The target is TusB, a subunit of a sulfurtransferase complex from Simiduia. The site lies across strands bearing its Phe52 and Glu75 to Val77, and neighbouring helices bearing Gln71, Lys84 and Leu85.

Target sequence: MTTLHIVSKSLANADVQIALVTAQKKDAIVLIGDAVYALFDKSTIETKAKIFALSPDLNARGLDISTDTIQTIVELVDYAGFVKLTESHHPIVSWY

The binder is a nanobody, numbered sequentially, and begins as: EVQLVESGGGLVQAGGSLRLSCVASGITLSEFGMAWYRQPPGNERDWVATIGGIGPYYADSVKGRFTVSRDNAKNTLYLQMNSLEPEDTATYYCWDRYDDIWGQGTLVTVSS

A model of the two together, with the target as the first chain:
């Protein structure tokens, strides 16, 4: 089983933190909306799961993610990549 | 069994060029991120380049000199390295981030 967590609220939220620490290596977490700011406070990101971020939402906020640190912890996806994540993972859980 | 096998490394003089290949077997190259990393002698692995559904992205130290690409028909990831410098000396690894599979590495030595 490979769960996709779609996160659009603060990663400091307790329920989101529980999801992060309990996620398994094959699970995926995709950051959308304001949750993309978490990439710039990586102390809130501790997880076994693969981390993705929606690049349109980063671009809309003027965030630069071309740094070595960001590129080692997150994979960027566009809307097509986001759809592929929803197709390749089950179940899907949203955190809004 | 899934394997990534790098090749194309060797000895080259500063200013030279090499093209590295990473051939996947037992799996189709991930449509999610594929990356090149390098490990200079006695140092940790450093990120070099990423290509996936979007990208490519490059470390600042290689921008404009290195190009990552893929050939789906050959199930192969490439790294074209131009204007090589002695500090580019390292063992180069390809990484399938989604599947968390690393190649065995190919050594590149750039002499001055």
């Amino acid at each position: 089983m490979t769960t996709l967590h779609i996160v659009s609220k603060s990663l400091a939220n307790a329920d989101v933190q529980i999801a992060l620490v309990t996620a398994q290596k094959k699970d995926a977490i995709v950051l959308i909306g304001d949750a993309v700011y978490a990439l710039f406070d990586k102390s809130t990101i501790e997880t076994k799961a693969k981390i993705f971020a929606l690049s349109p939402d980063l671009n809309a906020r003027g965030l630069d993610i071309s740094t070595d640190t960001i590129q080692t912890i997150v994979e960027l996806v566009d809307y097509a990549g986001f759809v592929k994540l929803t197709e390749s993972h089950h179940p899907i859980v949203s955190w809004y | 069994e899934v394997q990534l096998v790098e090749s194309g490394g060797g000895l080259v003089q500063a200013g030279g060029s090499l093209r590295l290949s990473c051939v996947a077997s037992g799996i189709t190259l991930s449509e999610f991120g594929m990356a090149w990393y390098r490990q200079p002698p006695g140092n940790e692995r450093d990120w070099v380049a990423t290509i996936g559904g979007i990208g490519p992205y490059y470390a600042d130290s290689v921008k404009g000199r290195f190009t990552v690409s893929r050939d789906n028909a050959k199930n192969t990831l490439y790294l074209q390295m131009n204007s090589l410098e002695p500090e580019d000396t390292a063992t180069y690894y390809c990484w399938d981030r989604y599947d968390d599979i690393w190649g065995q590495g190919t050594l590149v030595t750039v002499s001055s």

All structures and effects on binding here are computed predictions, not measurements. Each candidate mutates the template, the best design so far, and replaces it only by outperforming it. Mutations are always in the binder.

What happens with Phe32 to Ile in CDR1, plus Ile54 to Asn and Ala59 to Val in CDR2? Phe32 rests on the target's Phe52, Lys84 and Leu85, Ile54 lies along Leu76 to Asp78, and Ala59 grazes Asp68. The modelled interaction gets weaker, and no reliable pose emerges. Removing a ring and a nonpolar side chain together may sacrifice too much packing.

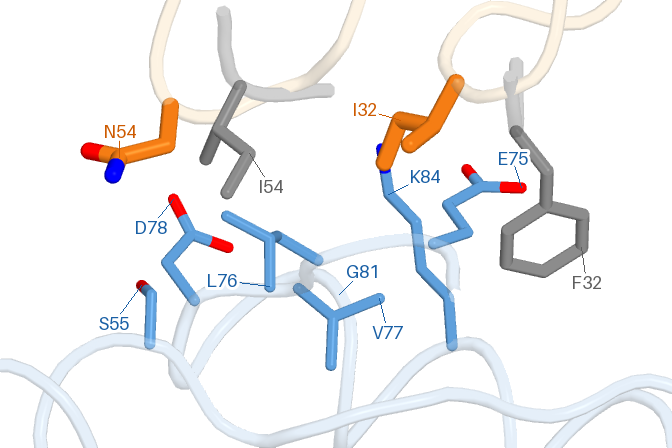
Phe32 to Ile and Ile54 to Asn overlaid on the template's pose near target Glu75 to Asp78 and Lys84, with old side chains gray, new ones orange and target residues blue. Each close-up shows one of several predicted models, with close polar atoms joined by dashes; the text counts only contacts that most of the models share.

How about Glu31 to His in CDR1, Ile54 to Leu and Tyr57 to Lys in CDR2? Glu31 pairs with the target's Lys84, Ile54 covers Leu76 to Asp78, and Tyr57 meets Gln71 and Leu76. A weaker modelled interaction results, with placement uncertain. Losing the salt bridge or the ring could be responsible.

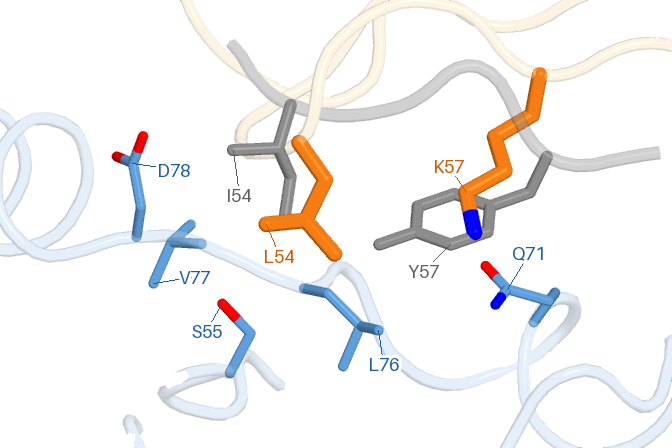
Ile54 to Leu and Tyr57 to Lys near target Gln71, Leu76 and Val77.

Suppose Ile54 goes to Asp, Tyr57 to Phe and, in CDR3, Asp100 to Glu? The first two share the target's Leu76, while Asp100 pairs with Lys25. The modelled interaction gets stronger, making this the template. Asp54 hydrogen-bonds to target Ser55 and, backbone to backbone, to Leu76, though it sits near the like-charged Asp78. Phe57 adds target Ile65 and Ser66. Glu100, one carbon longer, bridges both Lys25 and Lys50, a plausible benefit that cannot be separated from the others.

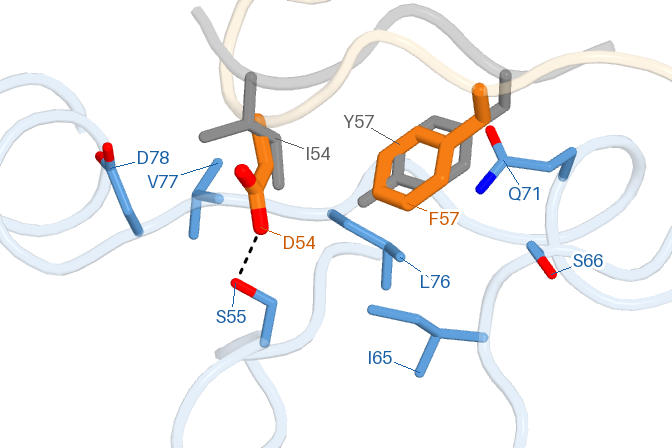
Ile54 to Asp and Tyr57 to Phe near target Ser55, Ile65, Leu76 and Asp78.

What follows from Gly33 to Asn in CDR1 and Gly53 to Tyr in CDR2? The glycines make backbone hydrogen bonds to the target's Glu75 and Asp78, respectively. The modelled interaction becomes much stronger, and both mutations join the template. Asn33 keeps its bond and packs against Glu75, while Tyr53 gives up the Asp78 bond and spreads over target Val77, Ala80, Gly81 and Lys84. Small helix residues probably leave room for a ring to fill. The binder's Arg97 also shifts its hydrogen bond from the backbone of target Gln71 to that of Ile51.

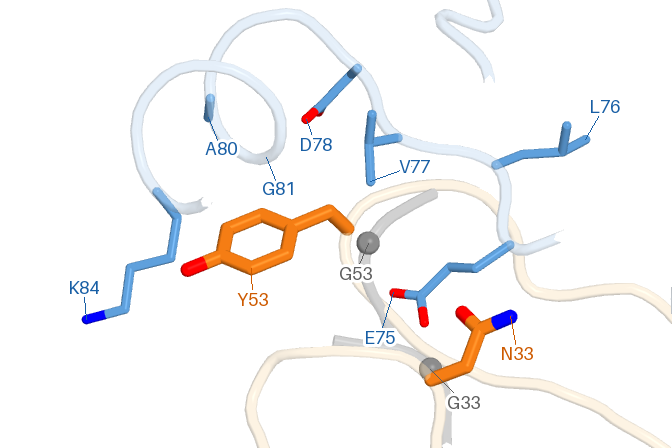
Gly53 to Tyr and Gly33 to Asn near target Glu75, Ala80, Gly81 and Lys84.

Next, what of Phe32 to Tyr, Asp54 to Leu and, in CDR3, Tyr98 to Gly? Phe32 touches the target's Phe52, Glu75, Lys84 and Leu85; Asp54 bonds to Ser55; Tyr98 lies against Phe52 and hydrogen-bonds to His89. The modelled interaction weakens sharply, leaving no dependable pose. Glycine removes both roles of Tyr98, a likely part of the cost.

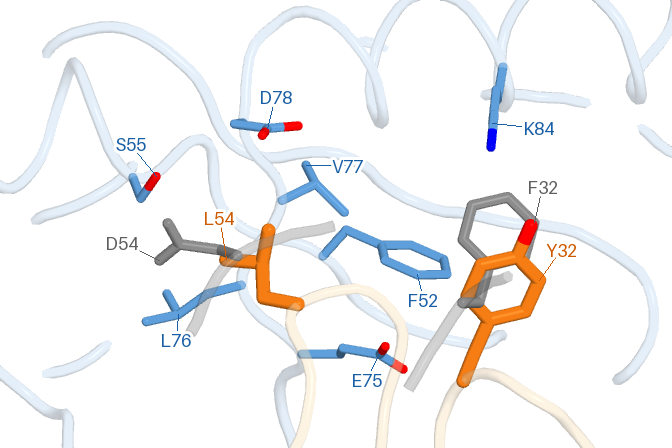
Asp54 to Leu and Phe32 to Tyr near target Phe52, Ser55 and Leu76.

What if rings are exchanged, Tyr53 to Phe and Tyr98 to Trp? Tyr53 covers the target's Val77, Ala80, Gly81 and Lys84, and Tyr98 meets Phe52 and His89. The result is a far weaker modelled interaction. Phe53 loses Val77, and Trp98 adds Leu85 and Ser88 but lacks the His89 hydrogen bond. Both hydroxyls are gone, and extra bulk apparently does not compensate.

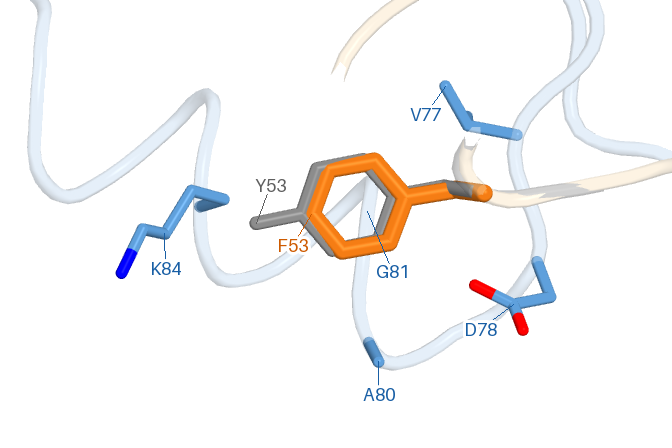
Tyr53 to Phe near target Val77, Ala80, Gly81 and Lys84.

How do Asp54 to Phe and Phe57 to Tyr fare? Asp54 contacts the target's Ser55, Leu76 and Val77, and Phe57 contacts Ile65, Gln71 and Leu76. The modelled interaction gets weaker, and the nanobody docks differently. Phe54 now occupies the target's Phe52, Lys84 and Leu85 patch, while Tyr57 bonds to Glu75. A ring at 54 may fit the original arrangement poorly.

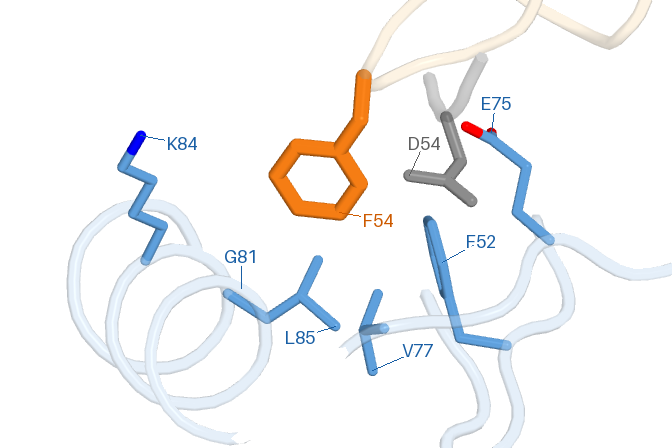
Asp54 to Phe near target Phe52, Lys84 and Leu85, with the old binder laid onto the new pose.

What comes of Thr50 to Gln in CDR2 and Arg97 to Leu in CDR3? Thr50 has no lasting contact, whereas Arg97 forms a salt bridge with the target's Glu75 and bonds to the Ile51 backbone. Here the modelled interaction is much weaker. Gln50 gains a hydrogen bond to target Gln71, but Leu97 only brushes Lys50 and Glu75, and framework Trp47 loses Asp68 and Gln71. Leucine cannot replace arginine's charge or bonding, which probably matters.

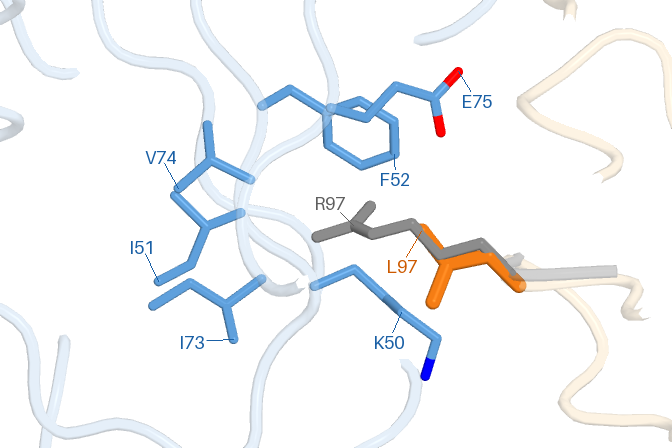
Arg97 to Leu near target Lys50, Ile51 and Glu75.

And Phe32 to Trp, Arg97 to Glu and Tyr98 to Gly? The two rings share the target's Phe52, and Arg97 pairs with Glu75. The modelled interaction falls off steeply, with no trustworthy pose. Glu97 would face a like charge, just as its neighbour loses a ring.

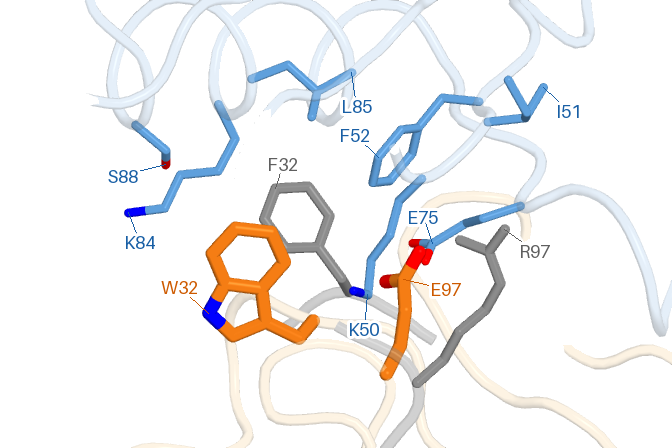
Phe32 to Trp and Arg97 to Glu overlaid on the template's pose near target Phe52, Glu75 and Lys84.

What about Phe32 to Gln, Arg97 to Gly and Tyr98 to His? These residues cover the target's Phe52, Glu75, Leu85 and His89. The modelled interaction is far weaker and the docking unresolved. Polar replacements probably cover the nonpolar patch poorly, and glycine offers no salt bridge.

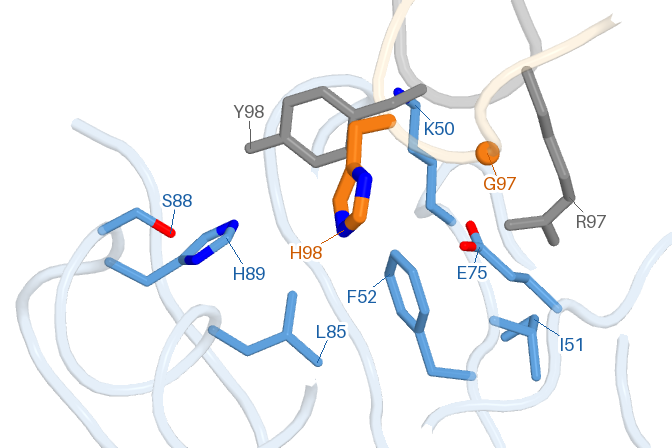
Arg97 to Gly and Tyr98 to His near target Phe52, Glu75 and His89.

What does Phe32 to Trp do alongside Asn33 to Gly and Tyr53 to Gly? Phe32 sits on the target's Phe52 patch, Asn33 against Glu75, and Tyr53 over Ala80 and Gly81. The modelled interaction weakens. Trp32 keeps the old contacts and adds Val77, so it can be accommodated. The glycines make only backbone bonds, however, and Tyr98 loses its bond to target His89. This fits the view that Asn33 and Tyr53 together supply useful packing.

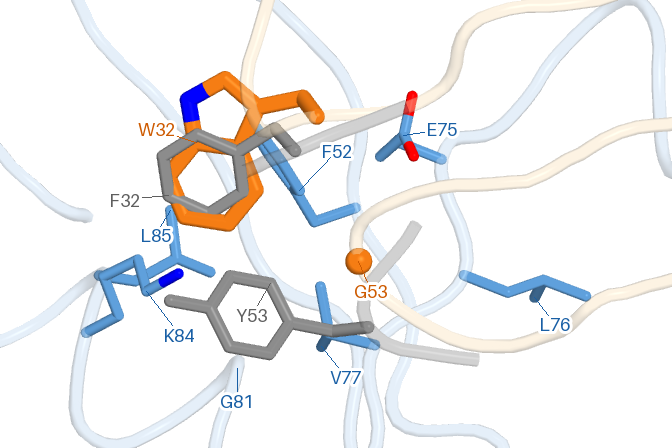
Phe32 to Trp and Tyr53 to Gly near target Phe52, Val77, Gly81 and Lys84.

Where do Phe32 to Val and Arg97 to Tyr lead? Phe32 reaches the target's Phe52 and Leu85, and Arg97 engages Ile51 and Glu75. A much weaker modelled interaction follows, without a settled pose. Valine may be too short, and tyrosine has no positive charge for Glu75.

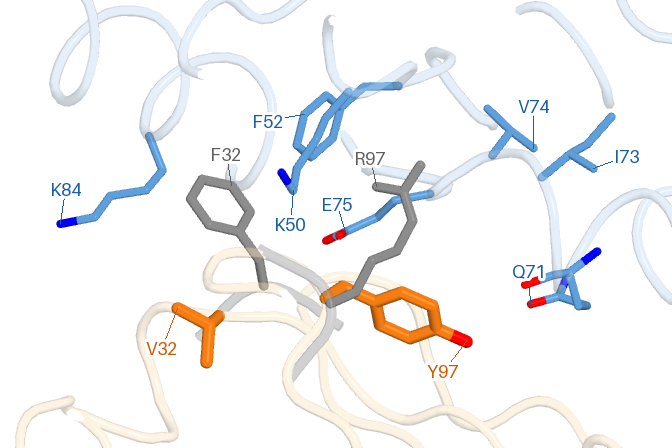
Arg97 to Tyr and Phe32 to Val overlaid on the template's pose near target Phe52, Glu75 and Lys84.

How do Tyr53 to Asn and Glu100 to Asp compare? Tyr53 lies on the target's Ala80 to Lys84 helix, and Glu100 bridges Lys25 and Lys50. The modelled interaction gets far weaker, and no convincing pose appears. Both replacements are shorter and may lose reach; in the starting design, Asp100 paired only with Lys25.

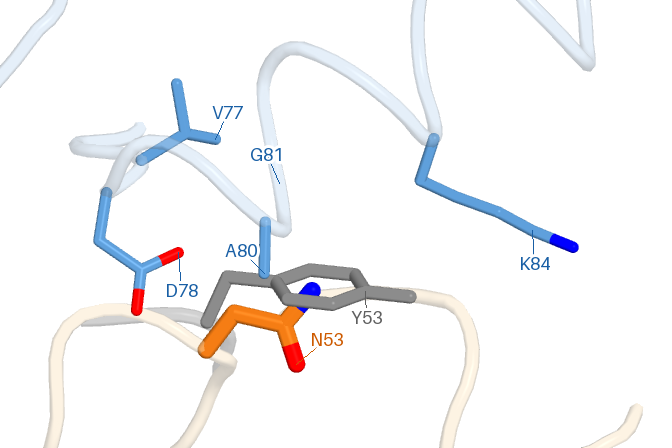
Tyr53 to Asn overlaid on the template's pose near target Ala80, Gly81 and Lys84.

What happens with Glu31 to Asp, Tyr58 to Asn in CDR2, and Tyr98 to Asp? Glu31 now only skims the target's Lys84, Tyr58 has no consistent partner, and Tyr98 contacts Phe52 and His89. The modelled interaction weakens greatly, with placement in doubt. Asp98 is the likeliest cause, since it replaces the only substantial contact with a small, charged group.

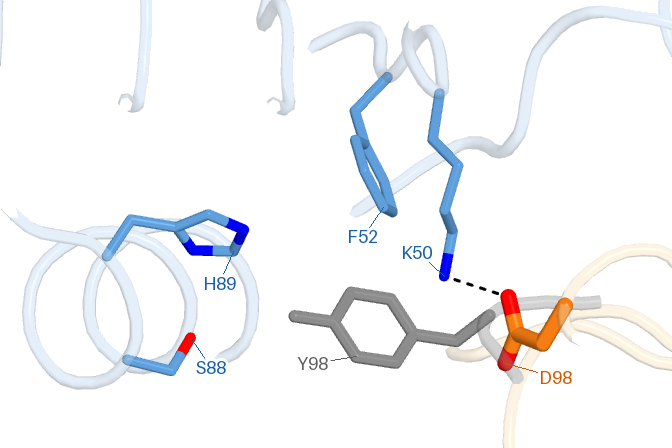
Tyr98 to Asp near target Phe52, Ser88 and His89.

What of Asn33 to Phe and Glu100 to Tyr? Asn33 sits against the target's Glu75, and Glu100 pairs with Lys25 and Lys50. The modelled interaction turns much weaker, yielding no reliable pose. Tyrosine cannot form those salt bridges, and phenylalanine may crowd Glu75.

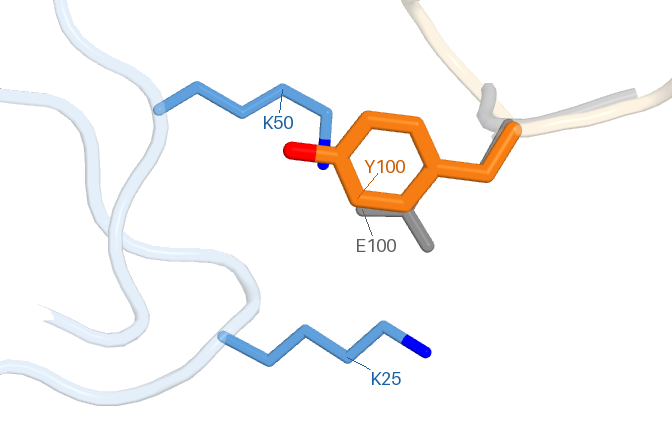
Glu100 to Tyr overlaid on the template's pose near target Lys25 and Lys50.

Suppose Asn33 goes to Asp and Tyr53 to Ala? Asn33 adjoins the target's Glu75, while Tyr53 covers Val77, Ala80, Gly81 and Lys84. The outcome is a far weaker modelled interaction and an uncertain pose. Asp33 would bring negative charge beside Glu75, and alanine would leave much of the helix uncovered.

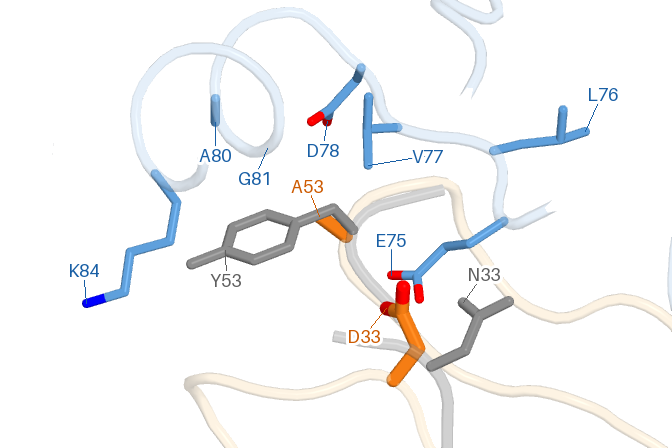
Tyr53 to Ala and Asn33 to Asp overlaid on the template's pose near target Glu75, Gly81 and Lys84.

How do Asp54 to Ile and Phe57 to Trp fare? Asp54 bonds to the target's Ser55 and touches Leu76 and Val77, while Phe57 meets Ile65, Gln71 and Leu76. The modelled interaction gets stronger, and both mutations are kept. Ile54, the starting residue, packs against target Ser55 and Leu76 to Asp78, and Trp57 against Ile70 and Leu76. Nonpolar coverage around Leu76 may outweigh the lost hydrogen bond, so Asp54 does not appear essential.

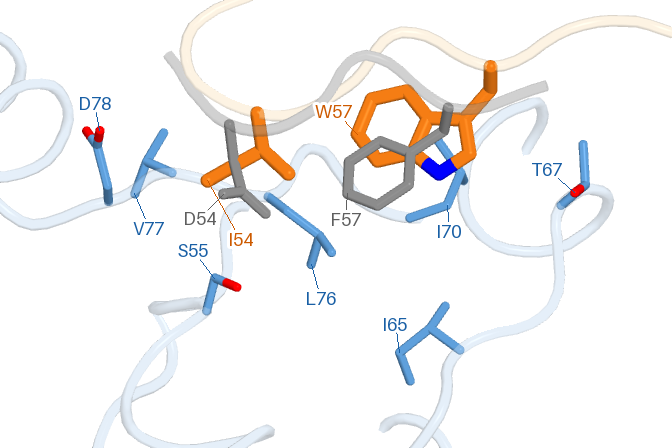
Asp54 to Ile and Phe57 to Trp near target Ser55, Ile70, Leu76 and Val77.

This candidate is the best overall, with a confidently predicted interface and a far stronger modelled interaction than the start. Its net mutations are Gly33 to Asn, Gly53 to Tyr, Tyr57 to Trp and Asp100 to Glu.

Final sequence: EVQLVESGGGLVQAGGSLRLSCVASGITLSEFNMAWYRQPPGNERDWVATIGYIGPWYADSVKGRFTVSRDNAKNTLYLQMNSLEPEDTATYYCWDRYDEIWGQGTLVTVSS

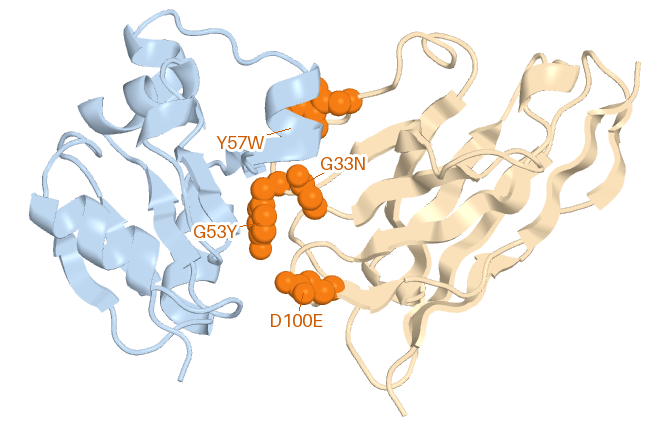
The final complex, target pale blue and binder pale orange, with side chains that differ from the start as orange spheres.

The predictions favor rings over the target's exposed packing surfaces: Phe32 on Phe52 and Leu85, Tyr53 over Ala80, Gly81 and Lys84, and Tyr98 on Phe52 with a hydrogen bond to His89. Around target Leu76, they favor Ile54 paired with Trp57. The target's Glu75 suits a compact, neutral Asn33 and a positive Arg97, while its Lys25 and Lys50 suit the reach and negative charge of Glu100.

Because mutations came in groups, individual contributions remain inferred. Still, the predictions argue against shrinking the rings at 32, 53 and 98, placing acids beside target Glu75, putting a ring at 33 or 54, or giving up the salt bridges at 97 and 100.